Biochemist: The target is a DUF1801 domain-containing protein from Aquibium.

Target sequence: MAETFESVDTYLEALPELPRTIMVRIRELIASVAPGAQEAIRYGMPTALLDGASIVYYAAWKRHVGLYPVYRGSPDYEEKIAPWRDWKDTVRFPLETEVPYDVIELIVTAQVARLRQERDPA

Starting minibinder: QNSLSEEEQFSLFKSLMGNSFPDAFEGDLEEMKQFVTNLIHMKEDRLEFLKKNGKSEEEIKDVEKDIKFLKKVIQ

Predicted starting complex, target first:
Amino acid sequence: MAETFESVDTYLEALPELPRTIMVRIRELIASVAPGAQEAIRYGMPTALLDGASIVYYAAWKRHVGLYPVYRGSPDYEEKIAPWRDWKDTVRFPLETEVPYDVIELIVTAQVARLRQERDPA
Amino acid sequence: QNSLSEEEQFSLFKSLMGNSFPDAFEGDLEEMKQFVTNLIHMKEDRLEFLKKNGKSEEEIKDVEKDIKFLKKVIQ
């Protein structure tokens, strides 16, 4: 069943070695940027929650790892992530290339900042 | 036809992906369908958030348009 994973641990344990290594690094980056975040599986995908709201989903597919949603930011931010941005709010990193963890950290940092800003009433 | 053929579904998916990773799901319709299904769910959550918090009507319209498009891809 597509929704059989009870935890991020069980999701990662089911992956082949290469995507598992990448996903573990992403998991660690998120925990580092947002130490208070709680891990969860939603829609069959790992995520991290701040007060019940998802920072970002990260998922392994046959040929890539993806991050969703990655909202738009400043022109500088967009320039730095542009090589990996796909349709609208999606970002993809092919497994056959060197994954840019500095770019992923930038994305996660921006997603945390945006989440906190949206929860702060005008 | 009452629904999109497999070739038509994959063609719509390729237009969805743009030019960034044209081969990301090529040859795997089930993986593509799961990805699009996940996108629909995430956008439905976003839509609910925007409506409940009185956020931009422009963003609400964009999200509704995206959901309609994505649902057509997997019908």
């Amino acid at each position: 069943m597509a929704e059989t994973f009870e935890s991020v641990d069980t999701y990662l344990e089911a992956l082949p070695e290469l995507p598992r290594t990448i996903m573990v690094r992403i998991r660690e980056l998120i925990a580092s940027v947002a130490p208070g975040a709680q891990e969860a599986i939603r829609y069959g995908m790992p995520t991290a929650l701040l007060d019940g709201a998802s920072i970002v989903y990260y998922a392994a597919w046959k040929r890539h790892v993806g991050l969703y949603p990655v909202y738009r930011g400043s022109p500088d931010y967009e320039e730095k992530i542009a090589p990996w941005r796909d349709w609208k709010d999606t970002v993809r990193f092919p497994l056959e290339t060197e994954v840019p963890y500095d770019v992923i950290e930038l994305i996660v940092t921006a997603q945390v900042a945006r989440l906190r800003q949206e929860r702060d009433p005008a | 036809q009452n629904s999109l053929s497999e070739e038509e579904q994959f063609s719509l998916f390729k237009s969805l992906m743009g030019n960034s990773f044209p081969d990301a799901f090529e040859g795997d319709l089930e993986e593509m369908k799961q990805f699009v299904t996940n996108l629909i769910h995430m956008k439905e959550d976003r839509l609910e958030f925007l409506k409940k918090n009185g956020k931009s009507e422009e963003e609400i319209k964009d999200v509704e348009k995206d959901i309609k498009f994505l649902k057509k891809v997997i019908q």

Structural biologist: Every structure and binding effect we discuss is computed, not measured.

Biochemist: The first trial gives the binder glutamate in place of Met17, alanine for Gly18, methionine for His41 and tyrosine for Lys43. The first two graze target Asp86, while His41 contacts target Tyr43 and Lys43 target Trp87. Does binding increase, decrease or hold?

Structural biologist: It is predicted to decrease. Met41 keeps its contact, but positions 17 and 18 disengage, and binder Tyr43 trades Trp87 for a hydrogen bond to target Asp89, perhaps a poor exchange.

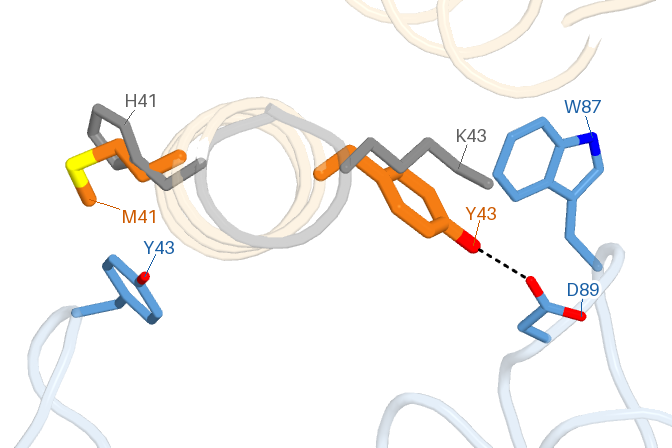
Tyrosine for Lys43 and methionine for His41 near target Tyr43, Trp87 and Asp89, with old side chains gray, new ones orange and target residues blue. Each close-up shows one of several predicted models, with close polar atoms joined by dashes; the text counts only contacts that most of the models share.

Biochemist: Take serine in place of Leu16, asparagine for Asp28 and glycine for Arg46. Leu16 lies against target Trp87, while Asp28 and Arg46 form salt bridges with target Lys62 and Glu118. Is that harmful?

Structural biologist: Yes, very harmful in the prediction. Ser16 keeps only a backbone hydrogen bond, and both salt bridges vanish, which probably contributes.

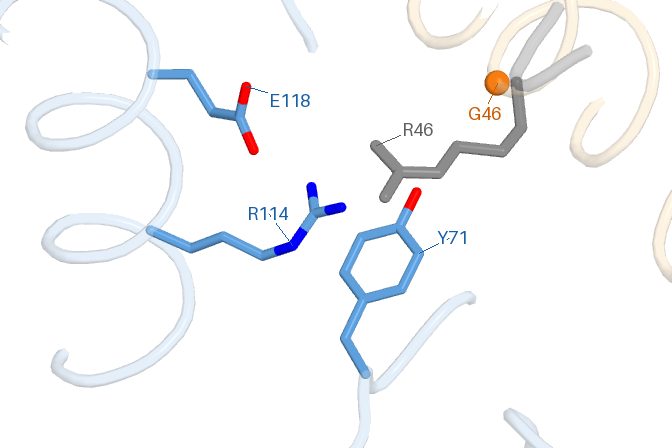
Glycine for Arg46, with target Tyr71, Arg114 and Glu118.

Biochemist: Will alanine in place of Pro22, glycine for Ala24 and proline for Glu57 strengthen engagement? Only Ala24 has a steady contact, with target Arg92.

Structural biologist: No, predicted strength is about the same. Gly24 only brushes Arg92, suggesting that contact matters little.

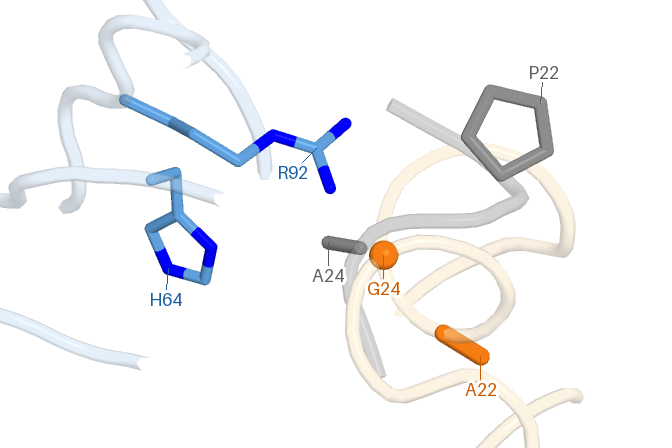
Glycine for Ala24 and alanine for Pro22, with target His64 and Arg92.

Biochemist: Now threonine in place of Ser5, and isoleucine for both Phe21 and Met42. Ser5 is free, Phe21 contacts target Arg92 and Pro94, and Met42 target Tyr43, Met45, Tyr57 and Tyr68. The effect?

Structural biologist: Predicted binding improves, making this the current lead. Ile21 meets target Asp86 and Trp87, and Ile42 meets Met45, Tyr57 and Pro69. Compact branched side chains may fit better, though neither mutation is isolated.

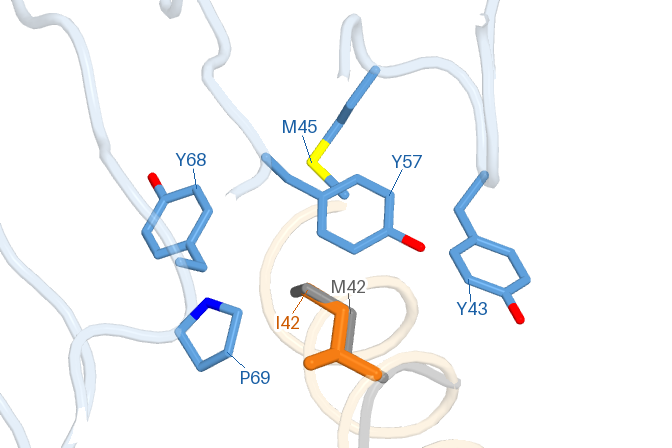
Isoleucine for Met42, with target Tyr43, Met45, Tyr57, Tyr68 and Pro69.

Biochemist: Is arginine in place of Met17, with leucine for Asp45 and glutamate for Asp66, bad news? Met17 and Asp66 touch target Trp87, Asp66 pairs with target Lys88, and Asp45 hydrogen-bonds to target Tyr43.

Structural biologist: Yes, modelled binding suffers badly. Arg17 leaves Trp87 and Leu45 loses the hydrogen bond. Glu66 keeps its salt bridge but approaches target Asp89, possibly adding repulsion.

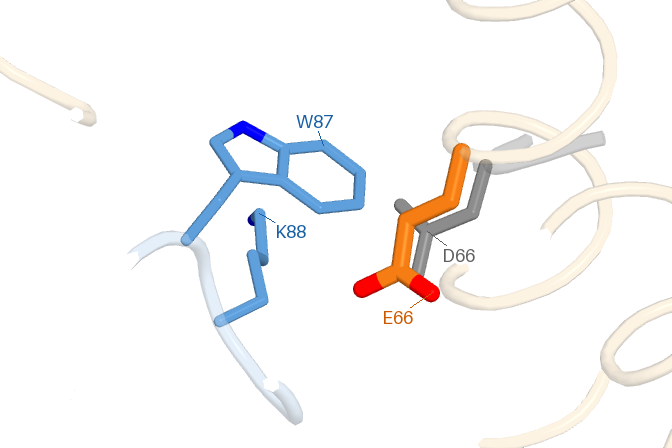
Glutamate for Asp66, with target Trp87 and Lys88.

Biochemist: How would you classify tyrosine in place of both Phe35 and Phe49? Phe35 rests on target Trp61 and Tyr68, Phe49 on target Glu118.

Structural biologist: Predicted binding is essentially unchanged, so the current lead stays. Both rings keep their partners, and Tyr49 adds a hydrogen bond to the Glu118 backbone without evident net benefit.

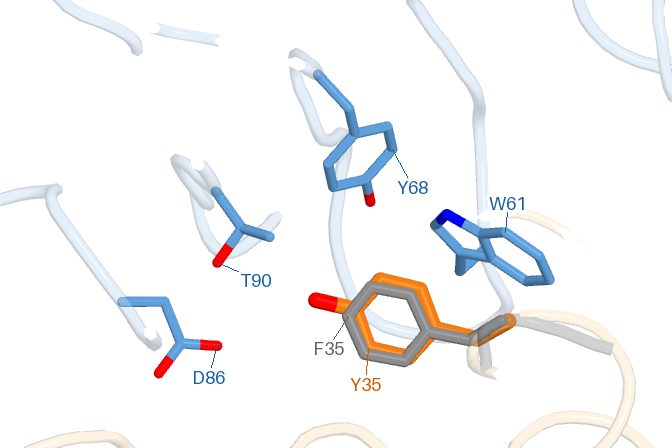
Tyrosine for Phe35, with target Trp61, Tyr68, Asp86 and Thr90.

Biochemist: Is methionine in place of Ile42, with phenylalanine for Arg46, harmful? Ile42 sits in the target's Met45 patch, and Arg46 contacts target Tyr71 and Glu118, close to Arg114.

Structural biologist: Yes, the predicted loss is large. Met42 touches more of the target, and Phe46 lies against Tyr71 and Arg114, but that apparently cannot replace the Glu118 salt bridge.

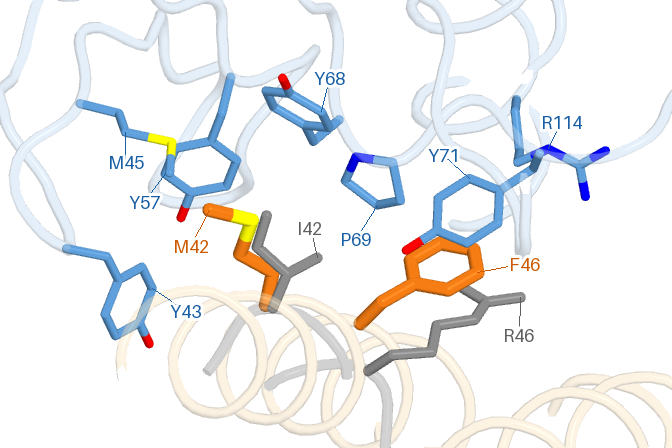
Methionine for Ile42 and phenylalanine for Arg46, with target Met45, Tyr57, Tyr71 and Arg114.

Biochemist: Consider arginine in place of Ile21, tryptophan for Glu26 and Ile42, and leucine for Asp66. The isoleucines touch the target around Trp87 and Met45, and the acids pair with target Arg63 and Lys88. Stronger engagement?

Structural biologist: No, it is predicted to be far weaker. The binder cannot be placed reliably, so crowding by Trp42 or lost charge pairing is only a guess.

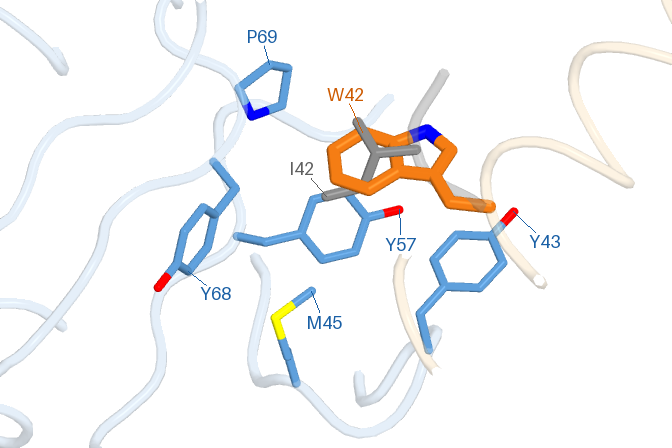
Tryptophan for Ile42, with target Tyr43, Met45, Tyr57, Tyr68 and Pro69.

Biochemist: Briefly, threonine in place of Asp28 and lysine for Leu70? Those residues contact target Lys62 and Trp87, respectively.

Structural biologist: They impair predicted binding. Lys70 still reaches Trp87, but Thr28 has no partner and the binder shifts. The Lys62 salt bridge may help hold it in position.

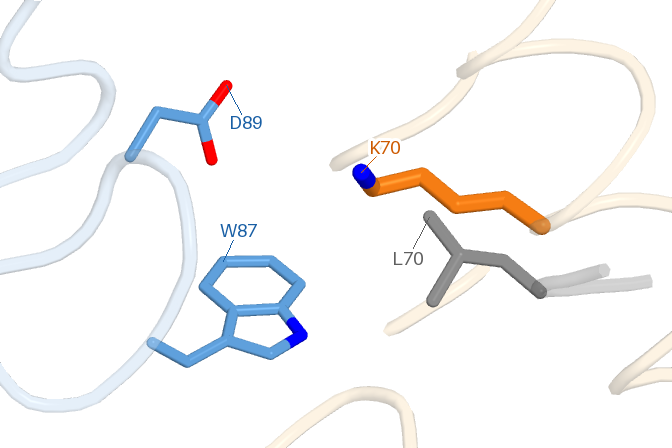
Lysine for Leu70, with target Trp87 and Asp89.

Biochemist: Is arginine in place of Glu31, with lysine for Gln34 and Arg46, bad news? The first two lean on target Trp61, Glu31 also hydrogen-bonds to the target's Lys62 backbone, and Arg46 pairs with target Glu118.

Structural biologist: Yes, computed binding falls steeply. The binder moves and both Trp61 contacts go. Arg31 pairs with target Glu3, and Lys46 with target Asp89, so positive charge alone seems insufficient to preserve the Glu118 bridge.

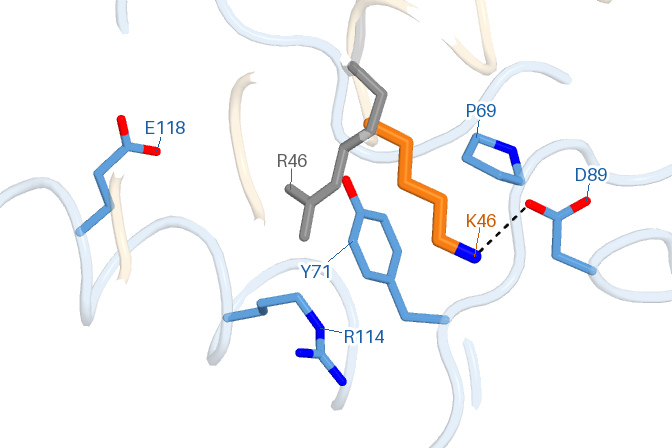
Lysine for Arg46, with target Tyr71, Asp89, Arg114 and Glu118.

Biochemist: Classify proline in place of Leu16 and Ser20, leucine for Asp28 and glutamine for Arg46. Leu16 now skims target Trp87, Ser20 hydrogen-bonds to target Asp86 and Arg92, and the others form salt bridges.

Structural biologist: A large predicted decrease. The hydrogen bonds and both bridges disappear, though Gln46 keeps target Tyr71. The prolines may also distort their helices.

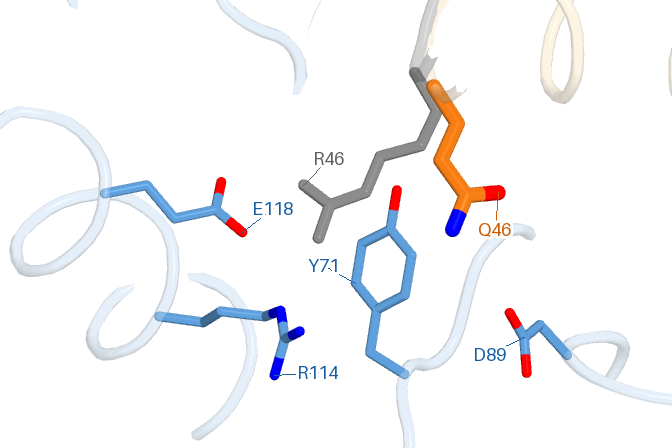
Glutamine for Arg46, with target Tyr71, Asp89, Arg114 and Glu118.

Biochemist: Would tyrosine in place of Phe35, glutamine for Lys43 and glutamate for Arg46 do harm? On the target, Phe35 touches Trp61 and Tyr68, Lys43 Trp87 and Asp89, and Arg46 Tyr71 and Glu118.

Structural biologist: Yes, predicted binding weakens. Tyr35 keeps its contacts, Gln43 has none, and Glu46 hydrogen-bonds to Tyr71. Losing two salt bridges is the likely cost.

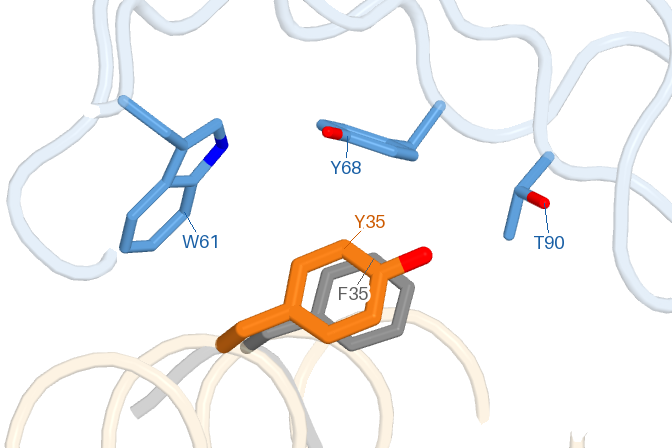
Tyrosine for Phe35, with target Trp61, Tyr68 and Thr90.

Biochemist: Does asparagine in place of Ser20, with tyrosine for Phe25, leucine for Glu31 and proline for Arg46, tighten the hold? Their target partners include Asp86 and Arg92, Trp61 and His64, Lys62, and Glu118, respectively.

Structural biologist: No, the modelled hold is much weaker. The binder shifts, Asn20 retains only Asp86, Tyr25 only Trp61, and Leu31 moves to target Met1. Pro46 loses the salt bridge and probably disrupts helix 3.

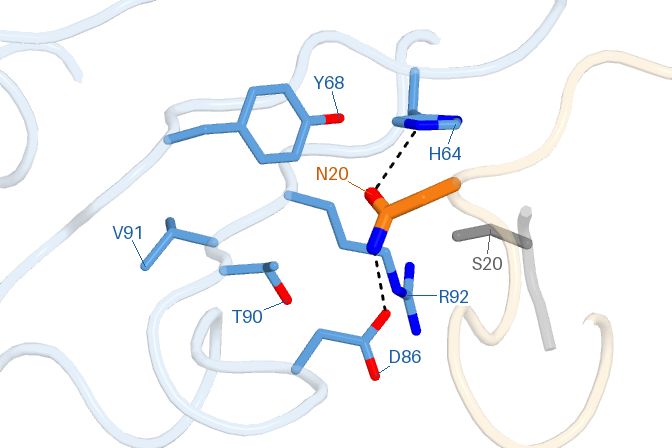
Asparagine for Ser20, with the old binder laid onto the new pose, near target Asp86 and Arg92.

Biochemist: What about glutamine in place of Glu30, aspartate for Asn38 and lysine for Asp66? Glu30 is free, Asn38 touches target Met45, and Asp66 target Trp87 and Lys88.

Structural biologist: Predicted binding is severely impaired. Lys66 loses Trp87 and faces Lys88 with a like charge. Asp38 stays against the nonpolar Met45, where a charge may be costly.

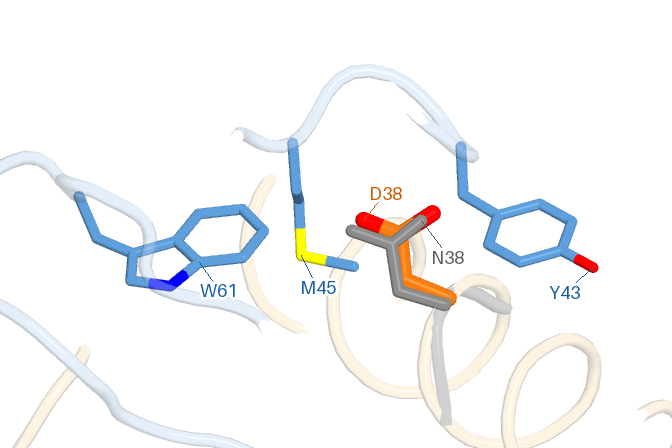
Aspartate for Asn38, with target Tyr43, Met45 and Trp61.

Biochemist: Is tryptophan in place of Ala24, with serine for Phe25, phenylalanine for Leu39 and tyrosine for His41, bad news? On the target, Ala24 touches His64 and Arg92, Phe25 Trp61 and His64, Leu39 Tyr68, Trp87 and Thr90, and His41 Tyr43.

Structural biologist: Yes, predicted binding suffers. Trp24 rests on His64, and Phe39 and Tyr41 keep their partners, but Ser25 loses both of its own. The missing ring is a plausible cause.

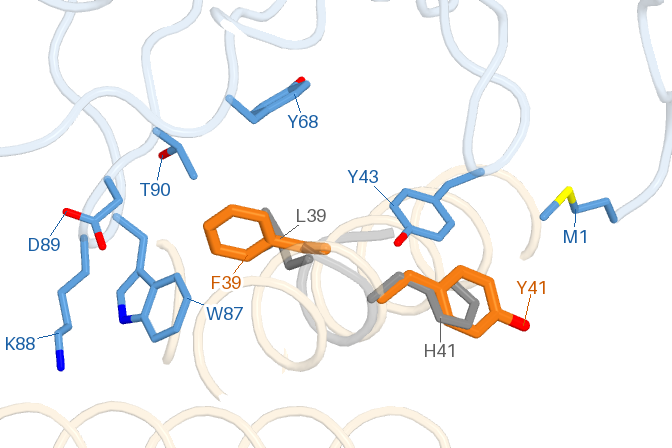
Phenylalanine for Leu39 and tyrosine for His41, with target Tyr43, Tyr68, Trp87 and Thr90.

Biochemist: Classify asparagine in place of Glu26 and glycine for Phe69. Glu26 forms a salt bridge with target Arg63, and Phe69 grazes target Trp87.

Structural biologist: Predicted binding increases, and this becomes the current lead. Asn26 touches Arg63 without the bridge, Gly69 touches nothing, and binder Leu16 returns to Trp87. These contacts don't clearly explain the gain.

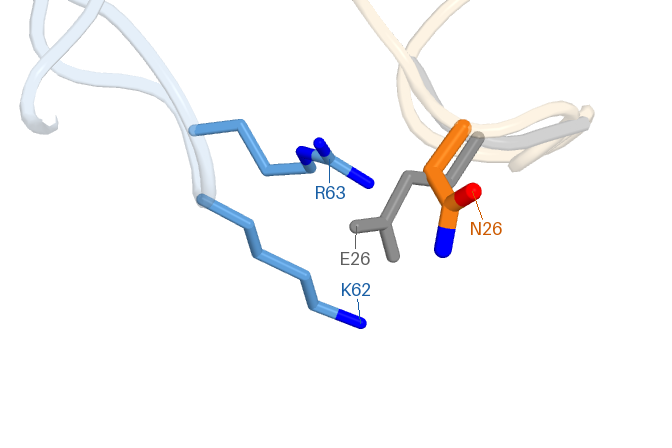
Asparagine for Glu26, with target Lys62 and Arg63.

Biochemist: Is asparagine in place of Phe25, with leucine for Phe35 and Phe49, harmful? The first two rings lie against target Trp61, the third against target Glu118.

Structural biologist: Yes, it is predicted to hurt. Leu35 keeps Trp61, but Asn25 loses it and Leu49 scarcely reaches Glu118. Smaller side chains probably cover these surfaces poorly.

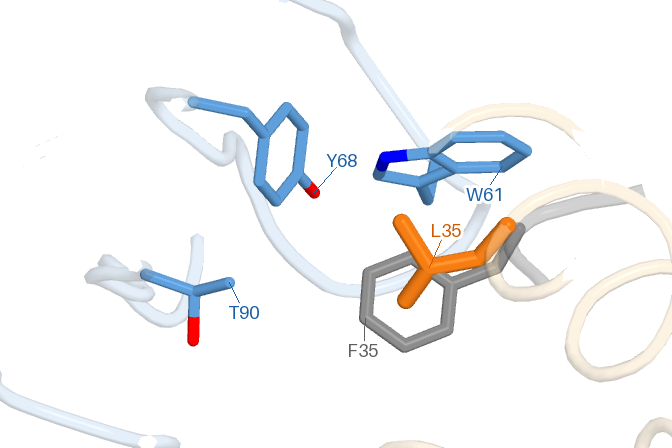
Leucine for Phe35, with target Trp61, Tyr68 and Thr90.

Biochemist: Will serine in place of Gln1, proline for Glu6, arginine for Lys14 and tyrosine for Phe49 strengthen engagement? Only Phe49 contacts the target, at Glu118.

Structural biologist: Yes, predicted binding strengthens, and these are kept. Tyr49 stays on Glu118 and the others remain free, so contacts offer no explanation. Tyr49 brought no net gain alongside Tyr35, so I can't credit it alone.

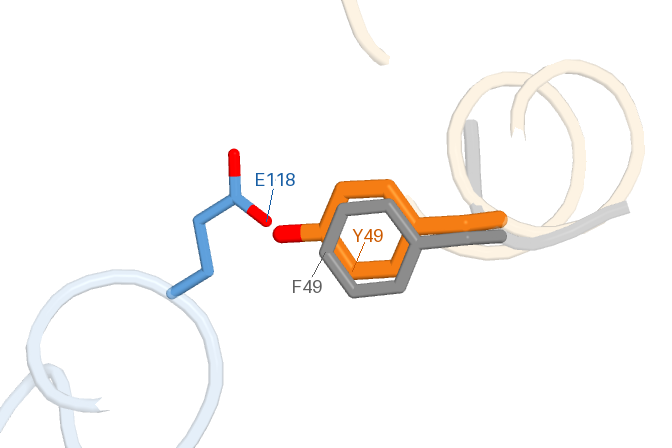
Tyrosine for Phe49, with target Glu118.

Biochemist: Which design is best overall?

Structural biologist: This one, which also carries Thr5, Ile21, Asn26, Ile42 and Gly69. It is predicted to bind far better than the start, with a confidently modelled interface.

Final sequence: SNSLTPEEQFSLFRSLMGNSIPDAFNGDLEEMKQFVTNLIHIKEDRLEYLKKNGKSEEEIKDVEKDIKGLKKVIQ

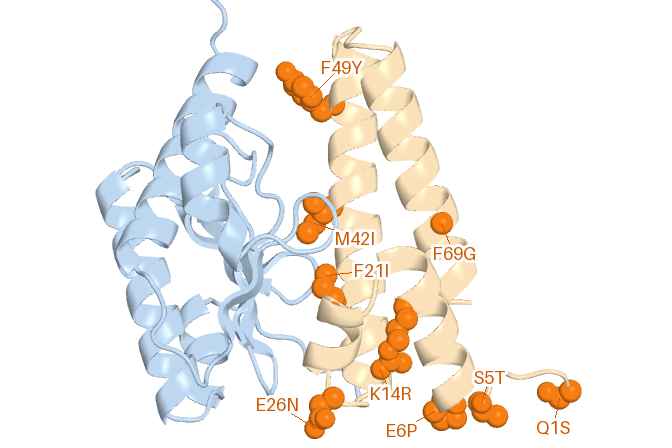
The final complex, with the target pale blue, the binder pale orange and side chains that differ from the start as orange spheres.

Biochemist: So what does this target want?

Structural biologist: The predictions favor nonpolar packing bordered by matched charges. Binder Phe25 and Phe35 cover target Trp61, and Ile42 fits against target Met45, Tyr57 and Pro69. Binder Leu16, Met17, Ile21, Leu39 and Leu70 surround target Trp87, and an aromatic ring at 49 meets target Glu118.

They also favor binder Asp28, Asp66 and Arg46 pairing with target Lys62, Lys88 and Glu118, with hydrogen bonds from binder Ser20, Glu31 and Asp45. Every trial replacing Arg46 fares worse, though always with other mutations present. The predictions argue against breaking those pairs, putting a charge at 17 or a small polar residue at 25, and placing proline within the contacting stretches of helix.